User: The target is a phosphatase from Clostridium.

Target sequence: MSISKISTIIFDAGGVLLYIKRRRNDIVKELLLSMGYNIDSINNAIMAGNEFDEKYFSNEARIYNWKDEKNWLIGHYNAIAKCVDEKNDYLADKLFMLTFDTYEYVIYPKVIEVLETLKDNYKLGIISNALPSLDWAFDTLGIRKYFDNIIISAYEGVEKPDETIYFSAVDKLGCKFEECIFIDDKIENVQAAEKLGMKGFYLDRKEYTLKAVLDLLDDKFDVA

Starting binder: MRTAQEVLREARRVFRRFVEILGPLQTGDPLDPKMLTLARELKRLAEEAEAAGDNEAAASQVEYMYDLAADSMPVKELEAALQ

In silico complex, binder last:
């Protein structure tokens, strides 16, 4: 009964479907080096940007949409630019614009294969603790088409493991908790889903590819 | 009518051209009129991507690129060029 009523599979994004290949600070460091700034000035500027972020978010600023994310990043890059080259009025804008369409996200091996296998038999969803810019990555990576709904914590104003985001997901997917498998690489997020009645699957990326999900479903389907 | 994704691909090319012009600018340099032309094109593309209605994420990316380009130009010079 309970296995046979699974209709929906909900994935985390980061650590499950995709990962960060290059961190923003590494990209910025390379750009500033290529512009001729010395490494000590660059390192100090990176720290100034990080310090801005800490203060920005400690002042109860929240990111709900791309305009909020833009406003944060403008301040972040202004802090970097002022520290490394106070007299260059264009530097912050250059850094922001040069990093805008540099996507750091890469799909894990086997993810597309698993999504192709599942798409015709299950509703597929995402719950991700993320900023609006991750939402854009799903189009760039070509994987949005697999999902019936994608929940981004920024848009929701709440994040895993808060139960509210799980309620939002099942409402938008049109399912019940007991009809869902939830896959995440963080145990606290899996445990929160299980408390609500979802079937949780903790994906340890050190041990498994996403094909482990097919093994979980093996009791429901014959092996193809 | 183009999809929002097709519009986004063109918008990325326009935006890169804008950034190429911005890159060598120093404080006190006059703005290149091509920057205003490119920003106007990004605005048109943002409107087209929104009108396509098929991908809000793609449309928001185009609007974001327009917004960045517009913000990088002094308001006074932008307003004068629009006269």
């Amino acid at each position: 009964m309970s296995i046979s009523k699974i209709s929906t599979i909900i994935f985390d994004a980061g650590g499950v479907l995709l990962y960060i290949k290059r961190r923003r600070n590494d990209i910025v460091k390379e750009l500033l080096l290529s512009m001729g700034y010395n490494i000590d000035s660059i390192n100090n500027a990176i720290m100034a940007g990080n310090e801005f972020d800490e203060k920005y978010f400690s002042n109860e600023a929240r990111i709900y949409n791309w305009k909020d994310e833009k406003n944060w990043l403008i301040g972040h890059y202004n802090a970097i630019a002022k520290c490394v080259d106070e007299k260059n009025d264009y530097l912050a804008d250059k850094l922001f614009m040069l990093t805008f369409d540099t996507y750091e996200y890469v799909i894990y091996p086997k993810v597309i294969e698993v999504l192709e296998t599942l798409k015709d038999n299950y509703k597929l969803g995402i719950i991700s603790n993320a900023l609006p810019s991750l939402d854009w990555a799903f189009d760039t990576l070509g994987i949005r088409k697999y999902f019936d709904n994608i929940i981004i914590s920024a848009y929701e104003g709440v994040e895993k493991p808060d139960e509210t985001i799980y309620f939002s997901a099942v409402d938008k997917l049109g399912c019940k908790f007991e009809e869902c498998i939830f896959i995440d690489d963080k145990i606290e997020n899996v445990q929160a889903a299980e408390k609500l009645g979802m079937k949780g699957f903790y994906l340890d990326r050190k041990e498994y590819t996403l094909k482990a999900v097919l093994d979980l479903l093996d009791d429901k389907f014959d092996v193809a | 009518m183009r999809t929002a994704q097709e519009v986004l691909r063109e918008a990325r090319r326009v935006f890169r051209r804008f950034v190429e012009i911005l890159g060598p600018l120093q404080t006190g340099d006059p703005l290149d009129p091509k920057m205003l032309t490119l920003a106007r094109e990004l605005k048109r593309l943002a409107e087209e991507a929104e009108a396509a209605g098929d991908n809000e994420a793609a449309a928001s990316q185009v609007e974001y690129m327009y917004d960045l380009a517009a913000d990088s130009m002094p308001v006074k010079e932008l307003e004068a060029a629009l006269q």

All structures and binding outcomes here come from computation, not measurement.

Should the binder change Q61H be avoided?

Model: No, it boosts predicted binding. In the binder's third helix, Q61 rests against target W136. Histidine keeps that contact, reaches target F100 and hydrogen-bonds to target D101, although binder Q5 loses its bond to target D139. A flat, polar ring plausibly suits a spot where aromatics adjoin an acid. This variant becomes the incumbent, the best design so far and the base for further changes.

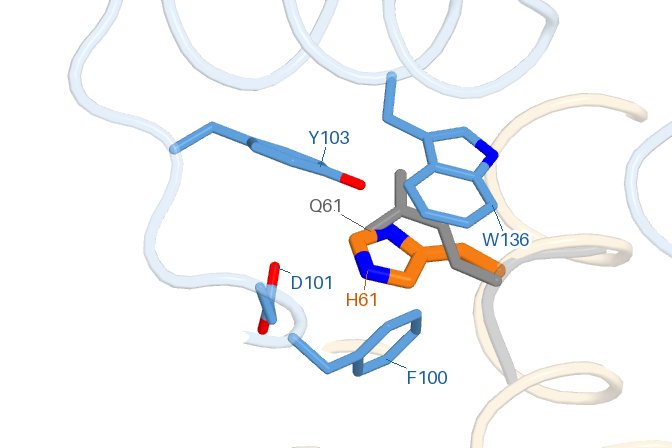
Q61H beside target F100, D101 and W136, with the old side chain gray, the new one orange and target residues blue. Throughout, dashed lines are the polar contacts of just the one model drawn; the text follows the consensus of the predictions, so the two can differ.

User: Indicate whether G23N raises, lowers or preserves binding.

Model: It is predicted to preserve it. Position 23, at the end of the first helix, hydrogen-bonds to target K94 through its backbone, which asparagine does just as glycine did. Elsewhere, binder Q5 settles against target D139 and binder T27 drops a hydrogen bond to target D89. The incumbent stays.

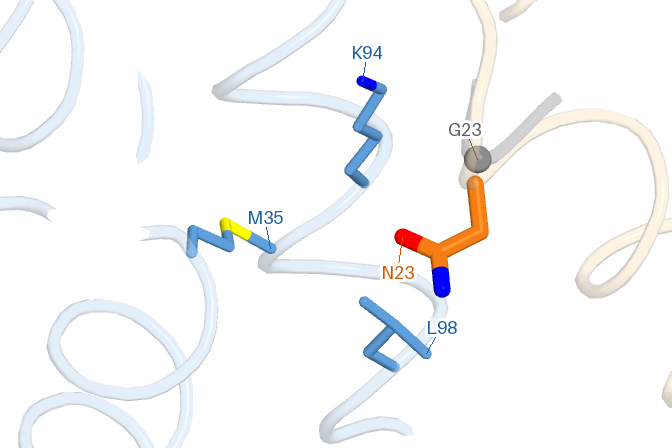
G23N near target M35, K94 and L98.

User: Were the binder to carry L22E, how would it fare against the incumbent?

Model: Likely far worse, with no reliable bound arrangement predicted. L22, in the first helix, lies against target Y90, D93 and K94. Glutamate probably fails because it puts a charge into a snug contact, close to the like-charged D93. Leucine is kept.

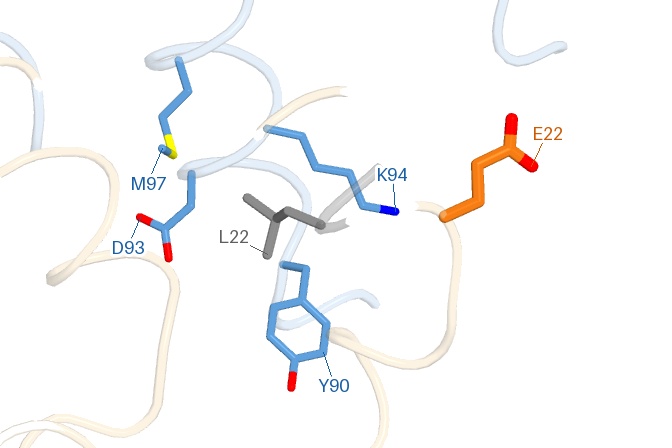
L22E laid onto the earlier design's pose, with target Y90, D93, K94 and M97.

User: Should H61M be avoided?

Model: Yes, predicted binding drops sharply. Methionine still touches target F100 and W136, but it cannot replace histidine's hydrogen bond to target D101. This suggests that nonpolar contact alone is not enough here, so H61 remains.

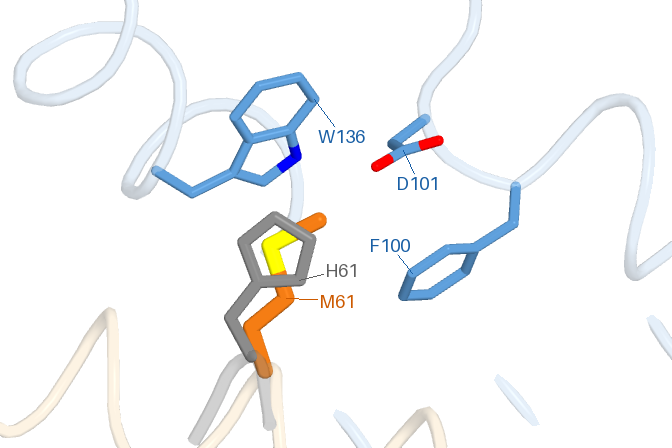
H61M with target F100, D101 and W136.

User: Does G23E/D67E raise, lower or preserve binding?

Model: It raises it in the predictions. Binder E23 retains the backbone bond to target K94 and adds a side chain that leans on target L98. In the third helix, E67 keeps aspartate's contact with target W66 and its salt bridge to target K70, though it no longer packs against that lysine. Binder S60 gains contact with W66, while binder T27 loses a hydrogen bond to target D89. Neither change can be credited alone, and both enter the new incumbent.

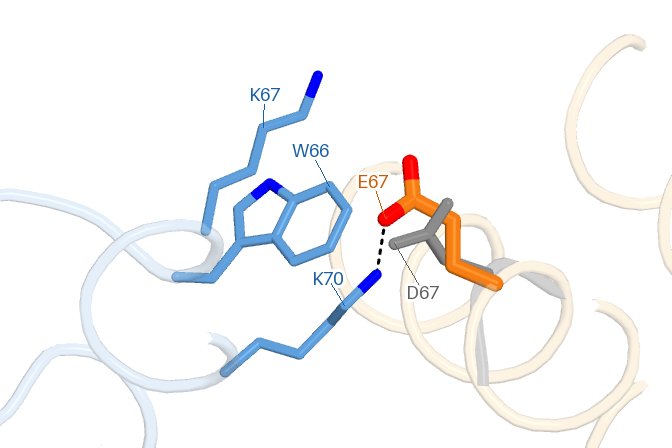
D67E with target W66, K67 and K70.

User: How would a binder carrying L22V/A57L compare?

Model: Likely on par with the incumbent. Valine holds leucine's contacts with target Y90 and K94 and also touches M97. In the third helix, L57 keeps alanine's backbone bond to target W136 and adds packing against D135 and W136. However, binder S60 loses its bond to W136, and the loop residue T27 trades some of its contacts for a bond to target N88. Gains and losses may cancel, and neither change is adopted.

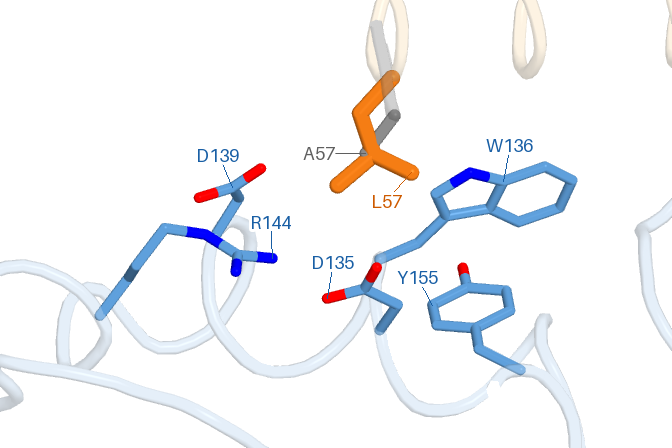
A57L with target D135, W136, D139, R144 and Y155.

User: Should M73K be avoided?

Model: No, binding is predicted to improve. M73, in the fourth helix, has no consistent contact with the target. Lysine lies along target D89 and Y90, forms a salt bridge with D89 and makes a backbone hydrogen bond to D93. Binder P74 and E77 now engage Y90 too, while binder L22 lets go of Y90 and S72 of D93. A positive charge beside this acidic patch seems to draw the fourth helix into the interface. This is the new incumbent.

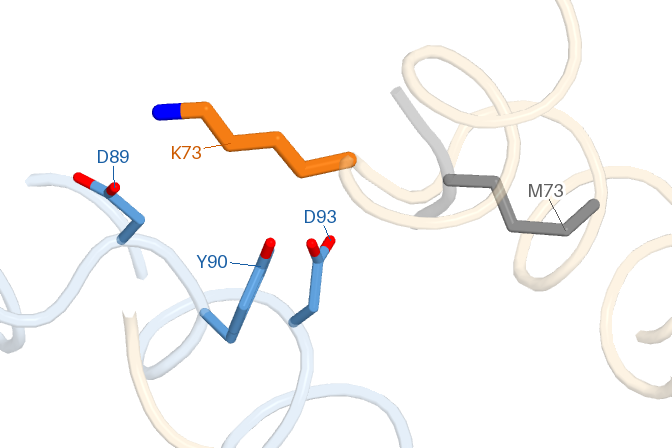
M73K with target D89, Y90 and D93.

User: Indicate whether A58S raises, lowers or preserves binding.

Model: It preserves modelled binding. Alanine and serine at this third-helix position both only graze target D139, so the added hydroxyl appears to have little to do. Binder M65 picks up contact with target D101, but the incumbent stands.

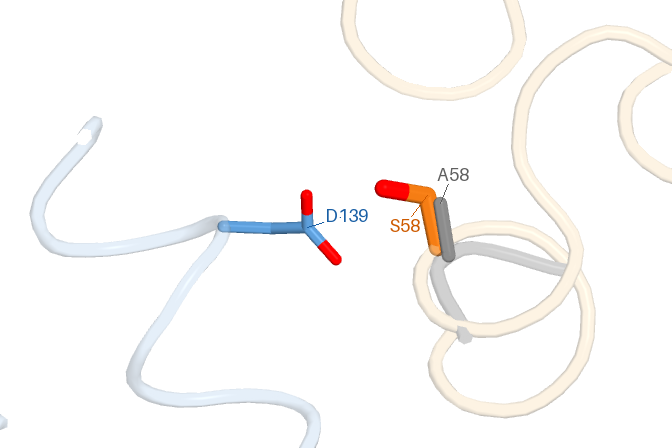
A58S near target D139.

User: Were the binder to carry Y64H/E67K, how would it fare?

Model: Likely about as well as the incumbent. Y64, in the third helix, nestles among target W66, K70, F96, F100 and W136, and the smaller histidine reaches all but F96. Lysine at binder position 67 gives up the salt bridges to target K67 and K70, yet lies against W66 and K70. Binder Q5 regains its bond to target D139, and binder L68 leaves K70. Tolerance of a charge reversal suggests those bridges are dispensable. The pair is not kept.

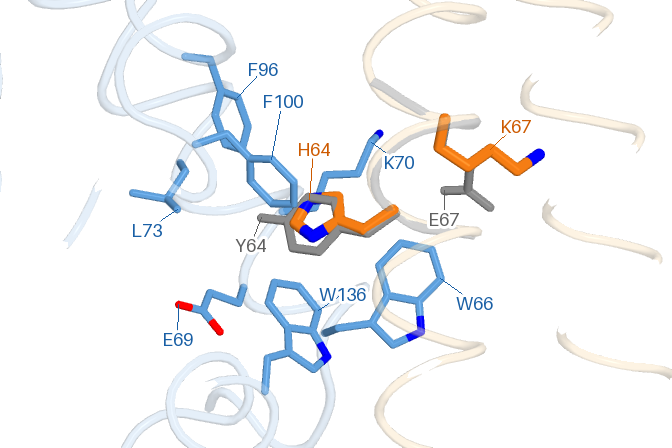
Y64H/E67K with target residues including W66, K70, F96, F100 and W136.

User: Should H61I/E77Y be avoided?

Model: Yes, predicted binding falls steeply, and no dependable pose emerges. Isoleucine cannot make H61's hydrogen bond to target D101, and tyrosine replaces the fourth-helix glutamate that bonds to target Y90. The earlier H61M result makes position 61 a reasonable suspect, but the two effects cannot be separated. The incumbent keeps both residues.

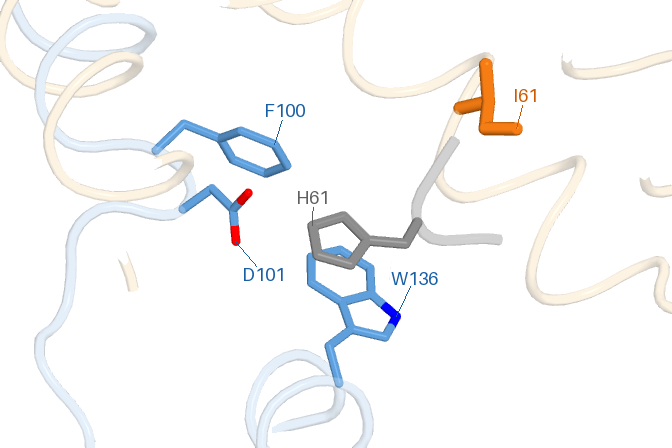
H61I laid onto the earlier design's pose, with target F100, D101 and W136.

User: Does F15Y/E67I raise, lower or preserve binding?

Model: It is expected to preserve it. In the first helix, tyrosine covers target M97 and F100 as phenylalanine does, adding a hydrogen bond to the M97 backbone. I67 sits against target W66 and K70 without glutamate's salt bridges, and binder D71 also loses its bridge to K70. Charge pairing again looks optional here, though the new hydrogen bond could be compensating. The incumbent is unchanged.

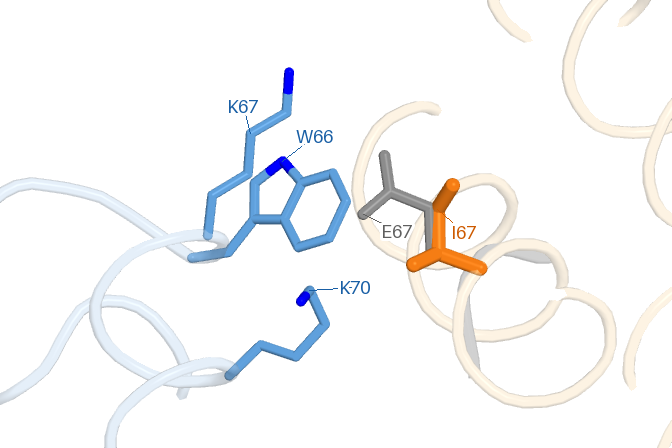
E67I with target W66, K67 and K70.

User: How would the binder fare with E63D/Y64L?

Model: Likely level with the incumbent. The shorter acid at 63, in the third helix, still meets target W66. Leucine at 64, like histidine earlier, misses target F96 but keeps W66, K70, F100 and W136. Binder H61 slips off F100 and binder L68 off K70. Position 64 apparently needs no aromatic ring, at least in this pairing. Neither change is retained.

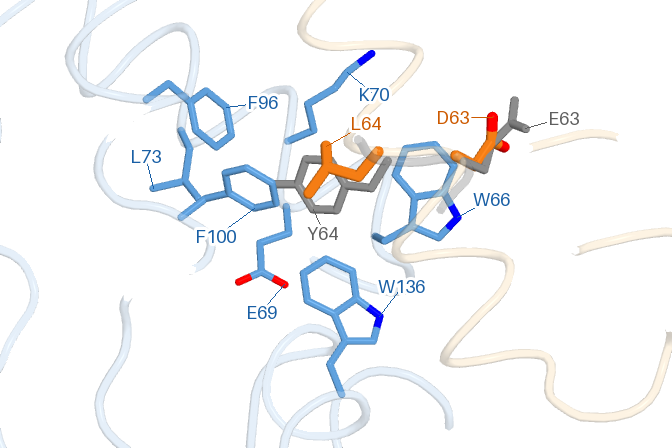
E63D/Y64L with target residues including W66, K70, F96, F100 and W136.

User: Should N55S be avoided?

Model: Not necessarily; it is neutral in the predictions. N55, in the loop before the third helix, hydrogen-bonds to target D139, whereas the shorter serine makes no lasting contact. That bond probably contributes little, perhaps because water can substitute for it. The incumbent keeps N55.

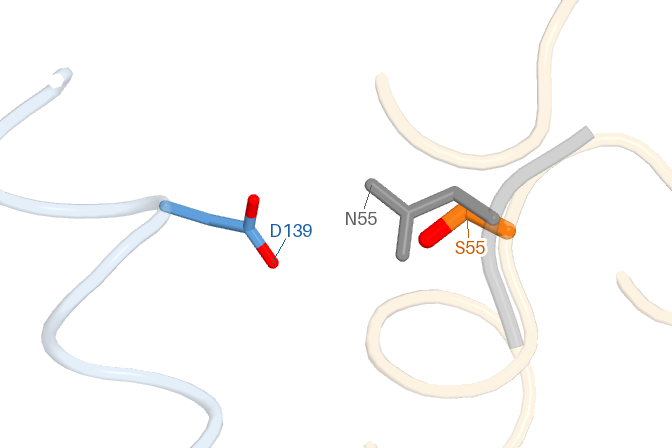
N55S near target D139.

User: Indicate whether L22F raises, lowers or preserves binding.

Model: It preserves computed binding. Phenylalanine keeps leucine's contacts with target D93, K94 and M97 and extends to Y90, while binder T27 loses its hold on the target loop at K87 and D89. Taken with the valine and glutamate variants, this suggests that nonpolar character matters more than size at 22. Leucine stays.

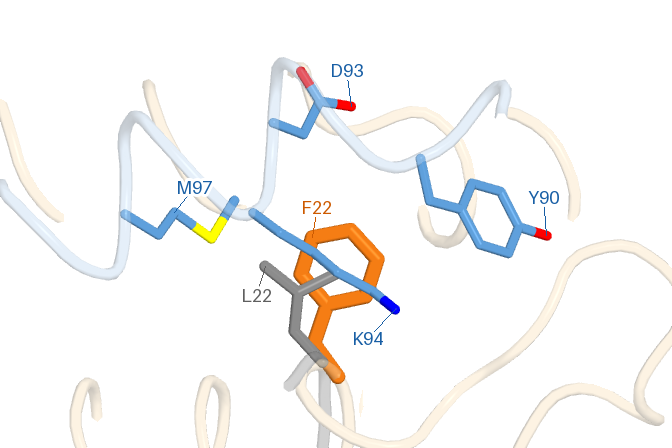
L22F with target Y90, D93, K94 and M97.

User: Were the binder to carry R12E, how would it compare?

Model: Likely on par with the incumbent. R12, in the first helix, forms a salt bridge with target D101 and a hydrogen bond with T140. Glutamate loses both and puts a like charge near D101, and the only gain is binder E67 resting on target K70. The contacts do not explain why this costs so little. R12 is retained.

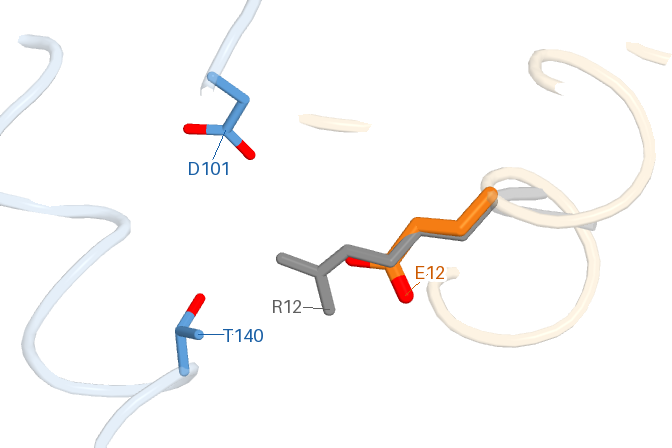
R12E with target D101 and T140.

User: Should L68M be avoided?

Model: Not necessarily; predicted binding is about the same. L68, in the third helix, fits against target K70, F96, M97 and F100. Methionine keeps the hydrophobic partners and leaves K70, which binder E67 now touches, while binder V19 loses contact with M97. A flexible nonpolar chain seems an adequate substitute, but it does not displace the incumbent.

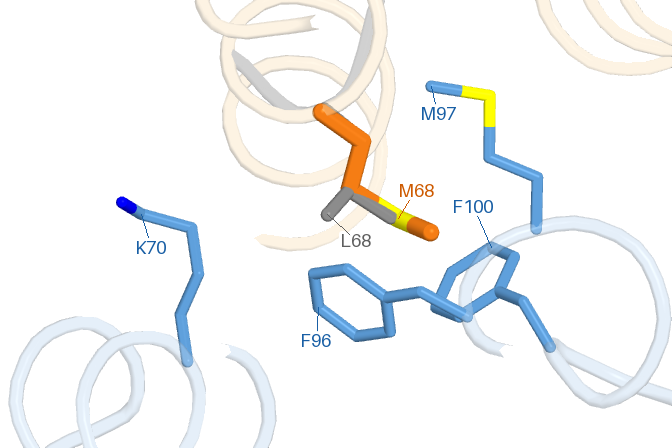
L68M with target K70, F96, M97 and F100.

User: Does P24D raise, lower or preserve binding?

Model: It preserves it, by prediction. P24, in the loop after the first helix, only brushes target K94, and aspartate finds no stable partner. There seems to be little at stake at this position, and proline remains.

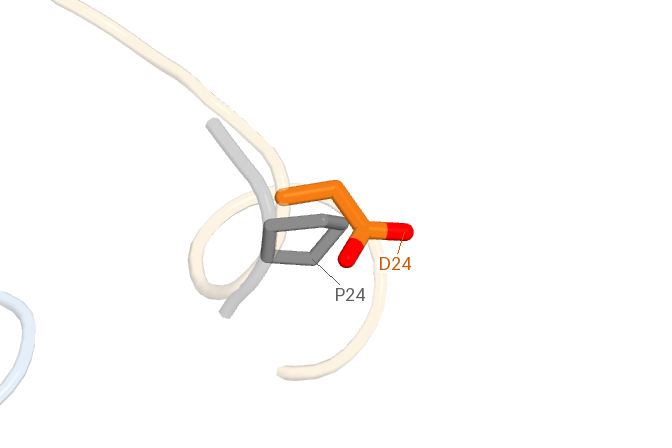
P24D, with no target residue close enough to be drawn.

User: How would a binder carrying L68F fare?

Model: Likely worse than the incumbent. Phenylalanine keeps target K70 and F96 and reaches I74, but loses M97 and F100. Binder L31 gains contact with target Y90, while binder H61 loses its hydrogen bond to target D101. Since methionine is tolerated, the bulky, rigid ring probably fits this site poorly and shifts the helix. L68 stays.

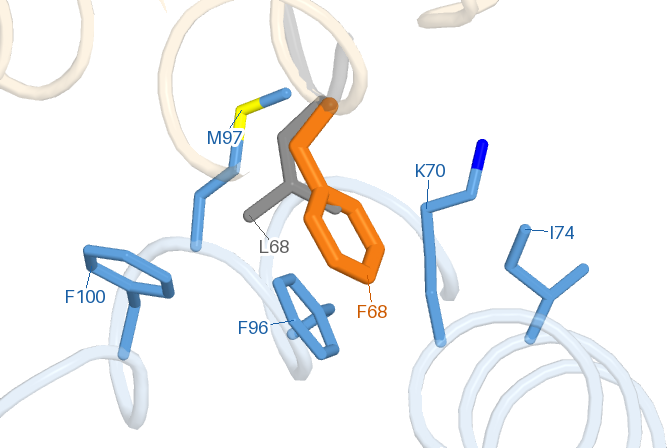
L68F with target K70, I74, F96, M97 and F100.

User: Which design is best overall, and what does this target want from a binder?

Model: The best carries G23E/Q61H/D67E/M73K. It is predicted to bind far better than the starting design, with a confidently modelled interface.

Final sequence: MRTAQEVLREARRVFRRFVEILEPLQTGDPLDPKMLTLARELKRLAEEAEAAGDNEAAASHVEYMYELAADSKPVKELEAALQ

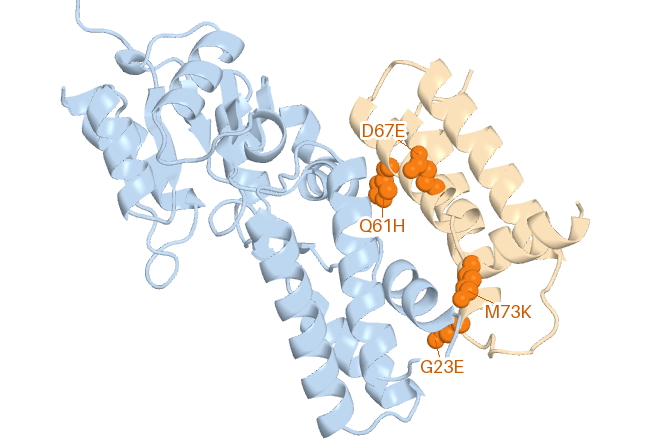
The final complex, with the target pale blue, the binder pale orange and side chains that differ from the start as orange spheres.

The predictions favor nonpolar cover over target F96, M97, L98 and F100, supplied by binder F15, F18, V19, L22, Y64, M65 and L68. Position 22 accepts hydrophobic side chains of different sizes, while 68 prefers leucine or methionine.

Beside that patch, they favor histidine at binder position 61, touching target F100 and W136 while bonding to D101, and lysine at 73, pairing with target D89 as the fourth helix meets Y90. Glutamates at 23 and 67 help as a pair, although the charge at 67 appears negotiable. Binder positions 12, 24, 55 and 58 tolerate the substitutions tried, so a salt bridge or hydrogen bond is not automatically valuable.

The changes to avoid, on these predictions, are an acid at 22, a purely nonpolar replacement for H61 and a bulky ring at 68.